The target is a halobacterial output domain-containing protein from Haloarchaeobius: MHEDEHTESKATVQRQFDFEGIDPSMAVVQTLAEATEQPPLQVETLFDYIDPDALDTLLRSSGHGDFEPVTSVVFSIEERTVTVGCDGFVVVAGP

The starting nanobody, numbered sequentially along its chain, is: EVQLVESGGGVVQPGGSLRLSCVASRIISSIGIMAWYRQTPGNQRDWLATIFTSGNALYADSVKGRFTVSRDNAKNTVYLQMNSLRPEDTALYYCRDLKRKYWGQGTLVTVSS

Backbone model:
């Protein structure tokens, strides 16, 4: 994959999780920690942008047929865009 | 009035263990996502661990494998089990309610040989 070397942003991190074993909000914090190369101190910061308990409830309920599907949640934290899919995919893009 | 009260600090030798408790005085259940921090004189508070409502937890690298956080929702209490203590673990330990942004008063841990 060498044809992208001069256009590649190294800020994008993608990870796949099993939300039966990890909370979606935990997955976001871990992916943010990797993208920033910082400890997962971002849990406290996350509360300034989105309610982690609400995020967890929403994404877990989508797989159980109680509601019509929320397939993903997208929000910004500082200069990054976070996408969390109900299938367990987490993307942190930017700045 | 929500108040967090830490306890269980004390003096221990290197290699020893302590279990800290943080009790939330509250009205109806529910402590939410809770965290432990510690502070040495002249420094900022350092994050140690966060426990989510599910019981899952994240740890700082400095304490991973030595400290374990847990919760008892029926008692509105979180715990920090500290094993293999080192002199650099000497600090004032705080719990924090991350949603409400409350701090406890702290409990002192001294690790000295």

Every structure and outcome here is computed, and none has been checked by experiment.

Under our first substitution, N56L in CDR2, predicted affinity for the target drops sharply. Leucine keeps the asparagine's contact with target M26 and adds I22, but elsewhere the binder's F52, T53 and K99 let go of target V43, D53 and F47, respectively. The local gain seems to come at the expense of the wider fit.

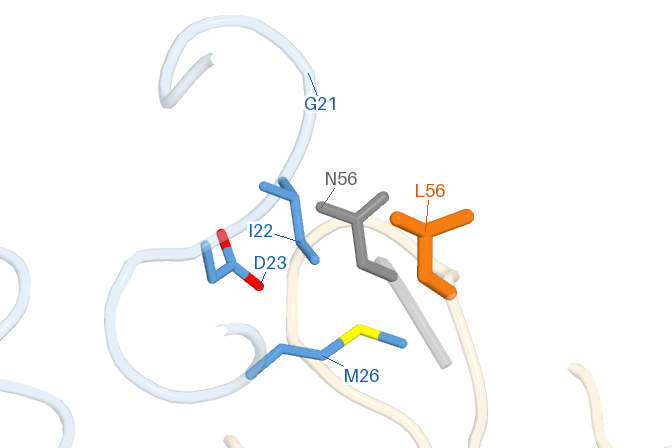
N56L beside target G21, I22, D23 and M26, with the old side chain gray, the new one orange and the target's residues blue. In every panel, a dashed line is a polar contact in that particular model; the text counts only contacts that most of the models share.

The thing to know about I33L+T53V+S54N+R96K is that it greatly weakens the modeled interaction. The original residues span all three CDRs: I33 rests against target F47 and P52, T53 and S54 hydrogen-bond to target D53 and D23, and R96 pairs with target E44. The mutant has no reliable placement, so we cannot assign blame.

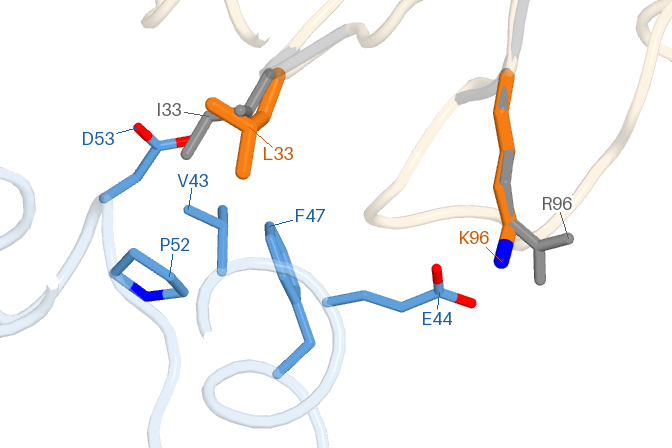
I33L and R96K laid onto the earlier pose, near target E44, F47 and P52.

Carrying R96Y in CDR3, the binder is expected to bind far worse than the current lead, still our starting design. Tyrosine cannot replace the salt bridge to target E44, and no convincing complex emerges. Either the lost charge or the bulky ring could be responsible.

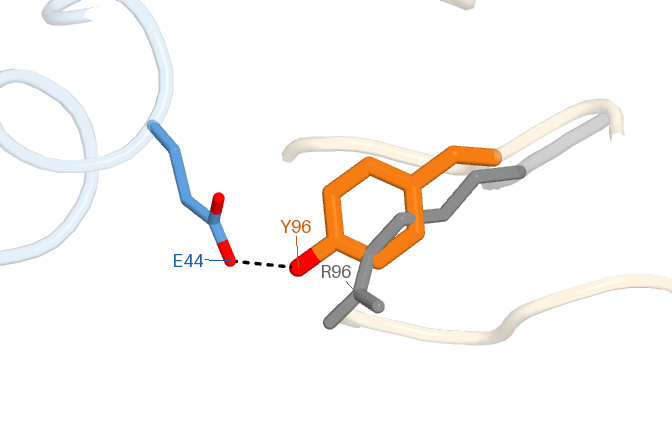
R96Y beside target E44.

As for S54R+N56I+A57Y+K99L, this mutant is a much poorer predicted binder than the lead. It removes the side chains that hydrogen-bond to target D23 and pair with target D51, and adds CDR2 bulk near target M26. Without a trustworthy pose, these remain only possible causes.

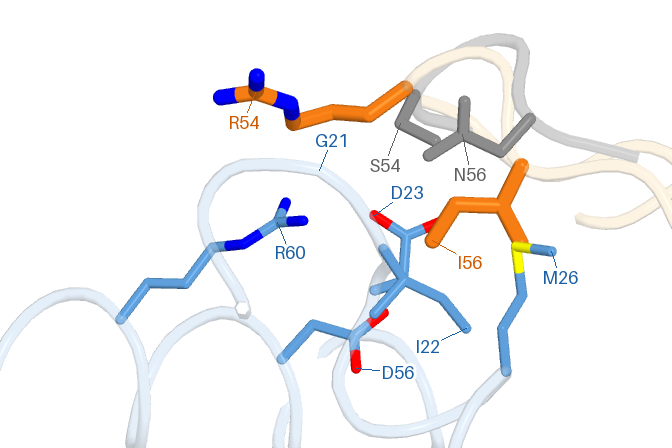
N56I and S54R laid onto the earlier pose, near target D23, M26 and R60.

Under F52W+T53K+L58M+L98M, computed affinity goes up. In CDR2, tryptophan stays against target M26 and V43, reaches D23 and hydrogen-bonds to S25, a bond that phenylalanine's ring cannot offer. K53 turns a hydrogen bond with target D53 into a salt bridge, and flexible M58 adds target P40 to the M26, V29 and Q30 that leucine covered. In CDR3, M98 keeps leucine's partners, while the binder's unchanged N56 gains a hydrogen bond to target D23. We cannot divide the credit here, and all four substitutions go forward in the new lead.

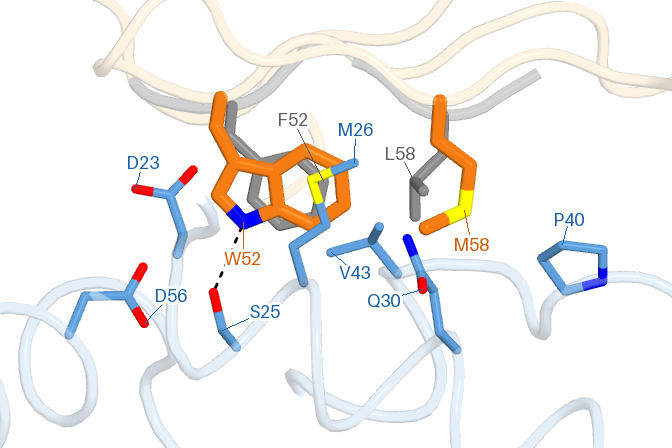
F52W and L58M among target D23, S25, M26, Q30, P40 and V43.

What matters about M58S is that it severely weakens the predicted interaction. Methionine lies across M26, V29 and Q30 on a target helix and reaches P40 in a loop, whereas serine makes no lasting contact. It is probably too short and polar for this largely hydrophobic patch.

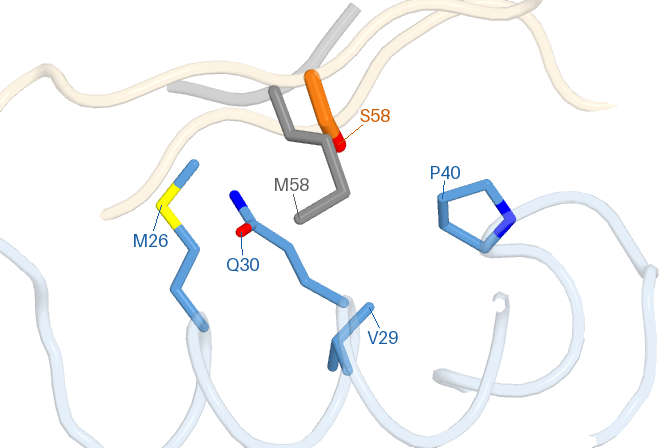
M58S facing target M26, V29, Q30 and P40.

Carrying S54D, the binder is predicted to bind worse than the current lead. A hydroxyl that hydrogen-bonds to target D23 gives way to a negative charge, which likely repels that aspartate. The binder's N56 also loses its bond to D23, and M58 slips off target P40, although W52 gains target V29.

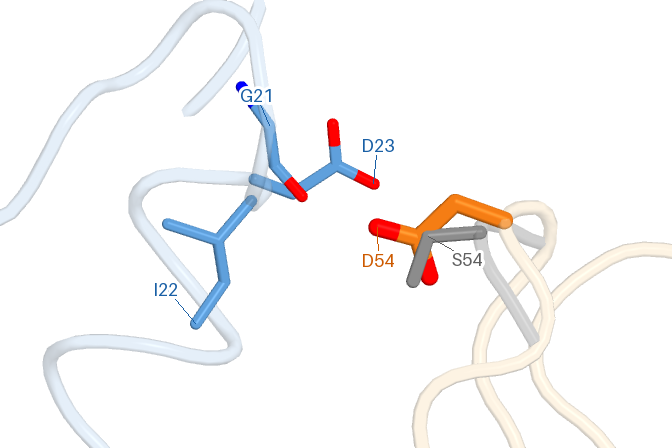
S54D near target G21, I22 and D23, with the old binder laid onto the new pose.

Against this target, the R96H mutant is modeled as about as good a binder as the lead. Histidine only grazes target E44, where arginine forms a salt bridge, so that bridge looks dispensable in this background. Tyrosine's earlier trouble may therefore have had more to do with size than charge. The lead keeps R96.

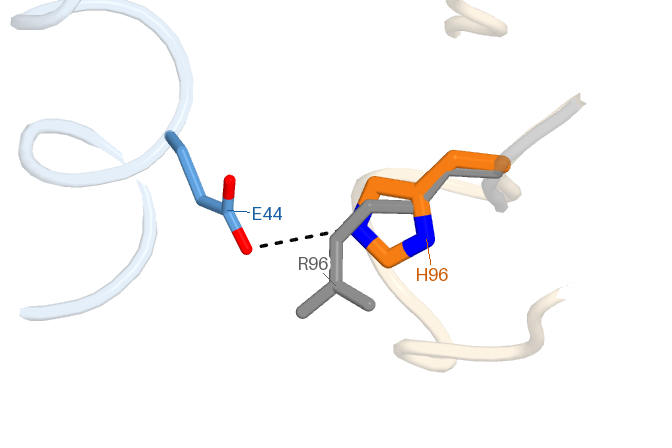
R96H beside target E44.

Under T50I in CDR2, predicted affinity holds roughly steady. Threonine touches target V43, while isoleucine finds no stable partner. The binder's W52 gains packing against target S25 and V29 as M98 loses target V43, so the shifts may cancel. The substitution is not kept.

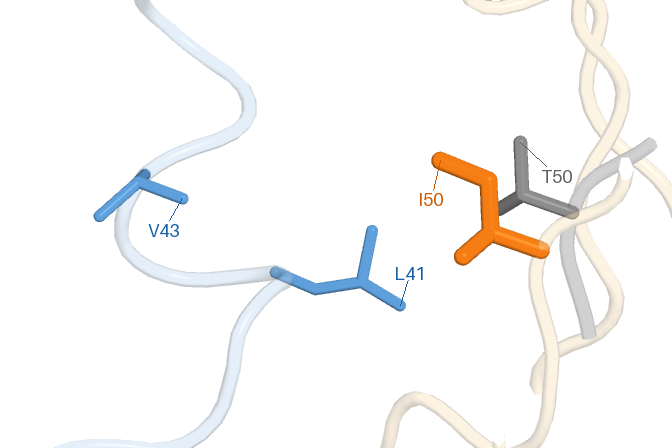
T50I near target L41 and V43.

The point about I33V+K53R+S54R+K101R is that it weakens the computed interaction. V33 still meets target F47 and P52, and R53 and R101 preserve the salt bridges to target D53 and D48. R54 forms a new one with target D23, but also sits against the target's positively charged R60. That repulsion, or M98's lost contact with target V43, may outweigh the gain, though no substitution is isolated here.

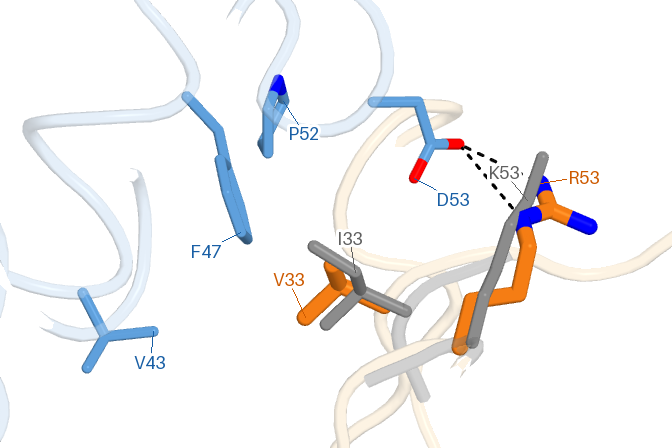
I33V and K53R near target V43, F47, P52 and D53.

Carrying K53A+S54T+N56G+K99R, the binder is expected to fall far behind the current lead. T54 retains the bond to target D23, and R99 pairs with both target D51 and D53. However, alanine gives up K53's salt bridge, and glycine gives up N56's hydrogen bonds to target D23 and the G21 backbone. Stripping these polar contacts from CDR2 plausibly costs more than R99 recovers.

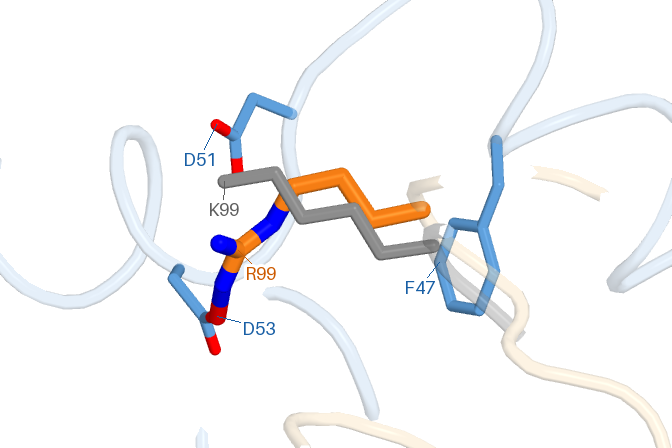
K99R beside target F47, D51 and D53.

Turning to S54E, we get a far worse predicted binder than the lead. Glutamate reaches target R60 to make a salt bridge, yet it replaces the hydrogen bond to target D23 with a close approach of like charges. The binder's N56 also loses the target's G21 backbone. Both acidic substitutions thus suggest that negative charge is unwelcome here.

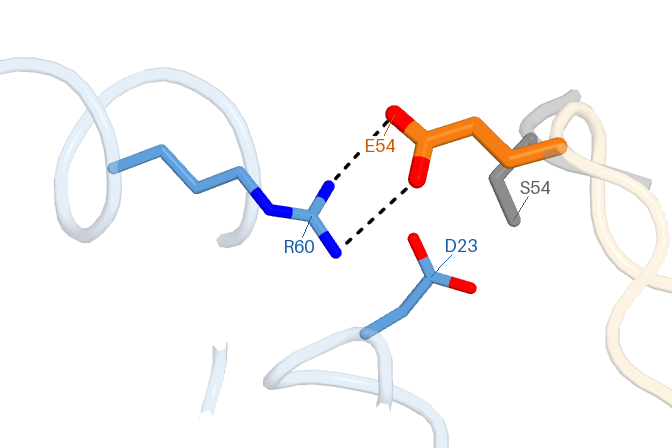
S54E with target D23 and R60.

Under T50A, modeled affinity rises. Alanine gives up threonine's contact with target V43 and only brushes L41, while the binder's M98 loses target V43 and E44. These contacts do not explain the gain. A smaller residue might let its neighbors settle more comfortably, but that is conjecture. This mutant becomes the current lead.

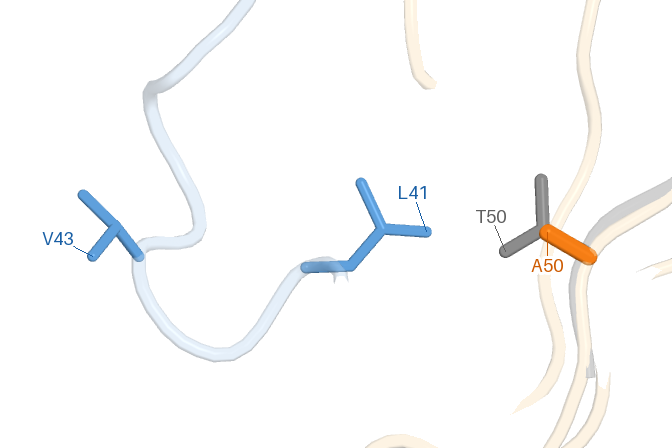
T50A near target L41 and V43.

The thing to know about S29P in CDR1 is that it leaves the predicted interaction essentially alone. Neither serine nor proline engages the target consistently, and the loop apparently tolerates the stiffer residue. We stay with serine.

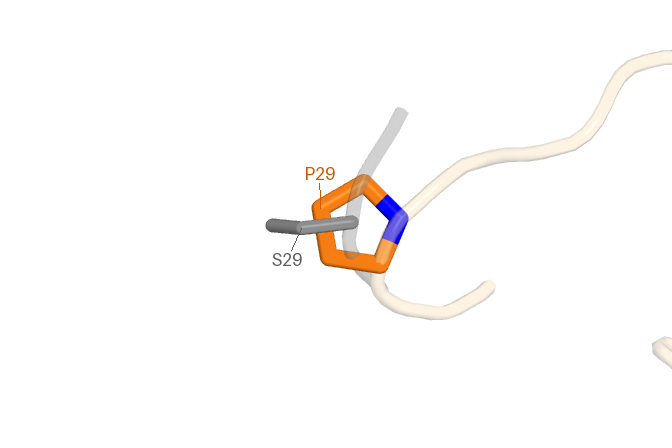
S29P, with no target residue close enough to draw.

Carrying W52L, the binder is computed to bind much worse than the lead. Tryptophan here covers target D23, M26 and V29 and hydrogen-bonds to S25. Leucine offers less surface and no side-chain donor, which may be why the mutant finds no dependable position on the target.

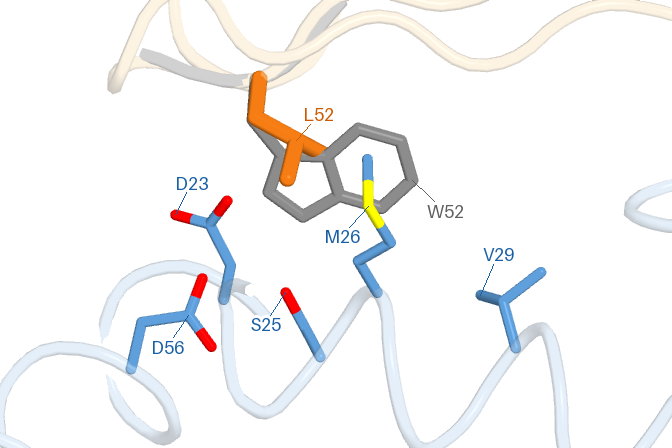
W52L laid onto the earlier pose, near target D23, S25, M26 and V29.

At the same position, the W52N mutant is a worse predicted binder than the lead. Asparagine touches target M26 and hydrogen-bonds to D23, but loses S25 and V29. The binder's N56 trades its former hydrogen bonds for one to the D23 backbone, and I33 shifts from target P52 to M26. A polar contact seems to make up only partly for the missing ring.

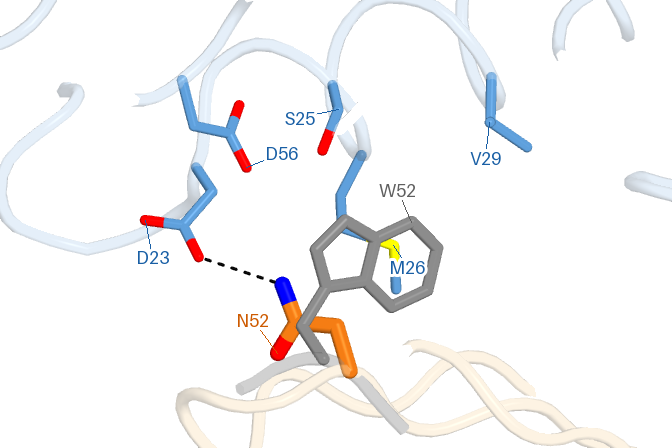
W52N near target D23, S25, M26 and V29.

Under M34T in CDR1, expected affinity goes up. Neither residue holds a steady contact with the target, so the interface gives no direct explanation. An indirect effect on the loop that carries the binder's I33 is one possibility. T34 joins the lead.

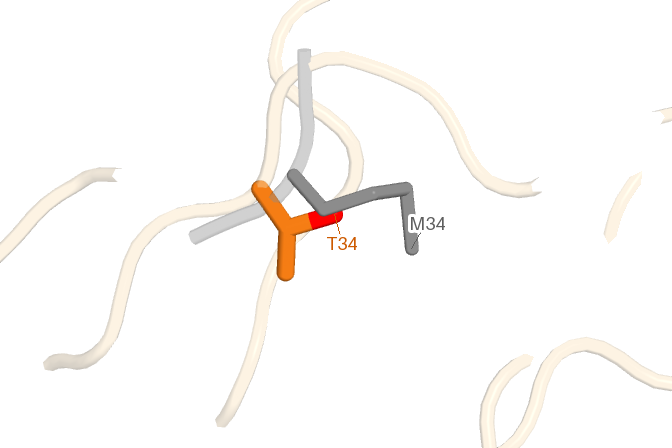
M34T, with no target residue close enough to draw.

What matters about W52F is that it greatly weakens the modeled interaction. In the current lead, tryptophan lies against target D23, S25, M26, V29 and F47 and hydrogen-bonds to S25. Phenylalanine retains only the packing against S25 and M26. This reversal isolates one of the four substitutions adopted together, and suggests that an aromatic ring alone is not enough in this background.

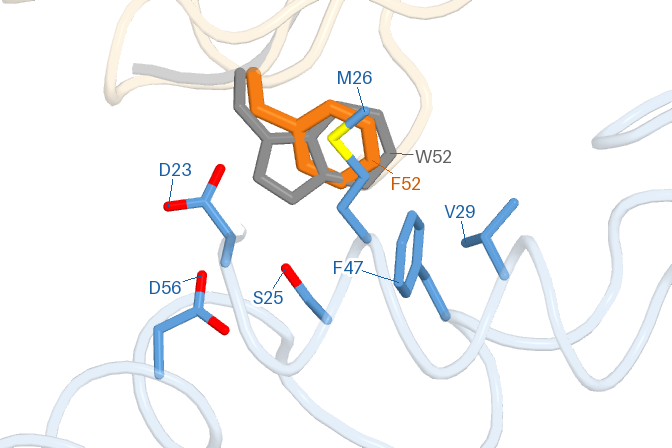
W52F among target D23, S25, M26, V29 and F47.

The best design overall carries M34T+T50A+F52W+T53K+L58M+L98M, has a confidently modeled interface, and is predicted to bind far better than the start: EVQLVESGGGVVQPGGSLRLSCVASRIISSIGITAWYRQTPGNQRDWLAAIWKSGNAMYADSVKGRFTVSRDNAKNTVYLQMNSLRPEDTALYYCRDMKRKYWGQGTLVTVSS

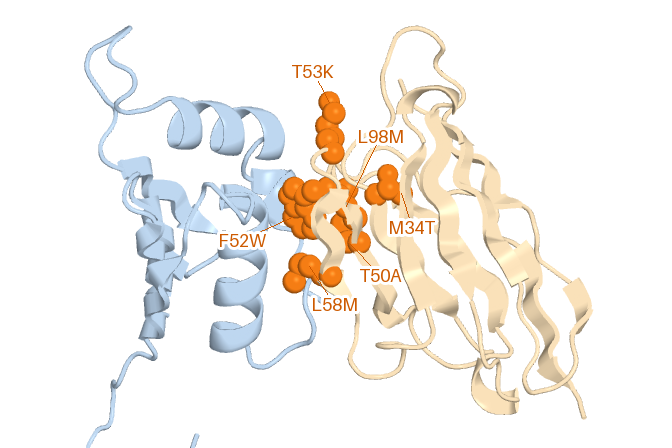
The whole final complex, with the target pale blue, the binder pale orange and the side chains that differ from the start as orange spheres.

So what does this target want? The predictions favor a CDR2 that covers the target helix around M26, with tryptophan at binder position 52 for broad packing and a hydrogen bond, and a long hydrophobic residue such as methionine at 58. Beside them, they favor the neutral, polar S54 and N56, which bond to the target's G21 to D23 loop. The binder's I33 and M98 cover target F47, while K99 supplies a positive charge for target D51 and D53. Framework residues Y37, R45 and W47 hold the target's P40 to Q42 loop, though they were never varied.

Alanine at binder position 50 and threonine at 34 are also favored, for reasons the contacts leave open. The case for K53 and M98 is less certain, since neither was tested alone and K53's salt bridge is not among the final contacts. The predictions argue against an acid at 54, leucine at 56, serine at 58, tyrosine at 96, and trading the tryptophan at 52 for something smaller.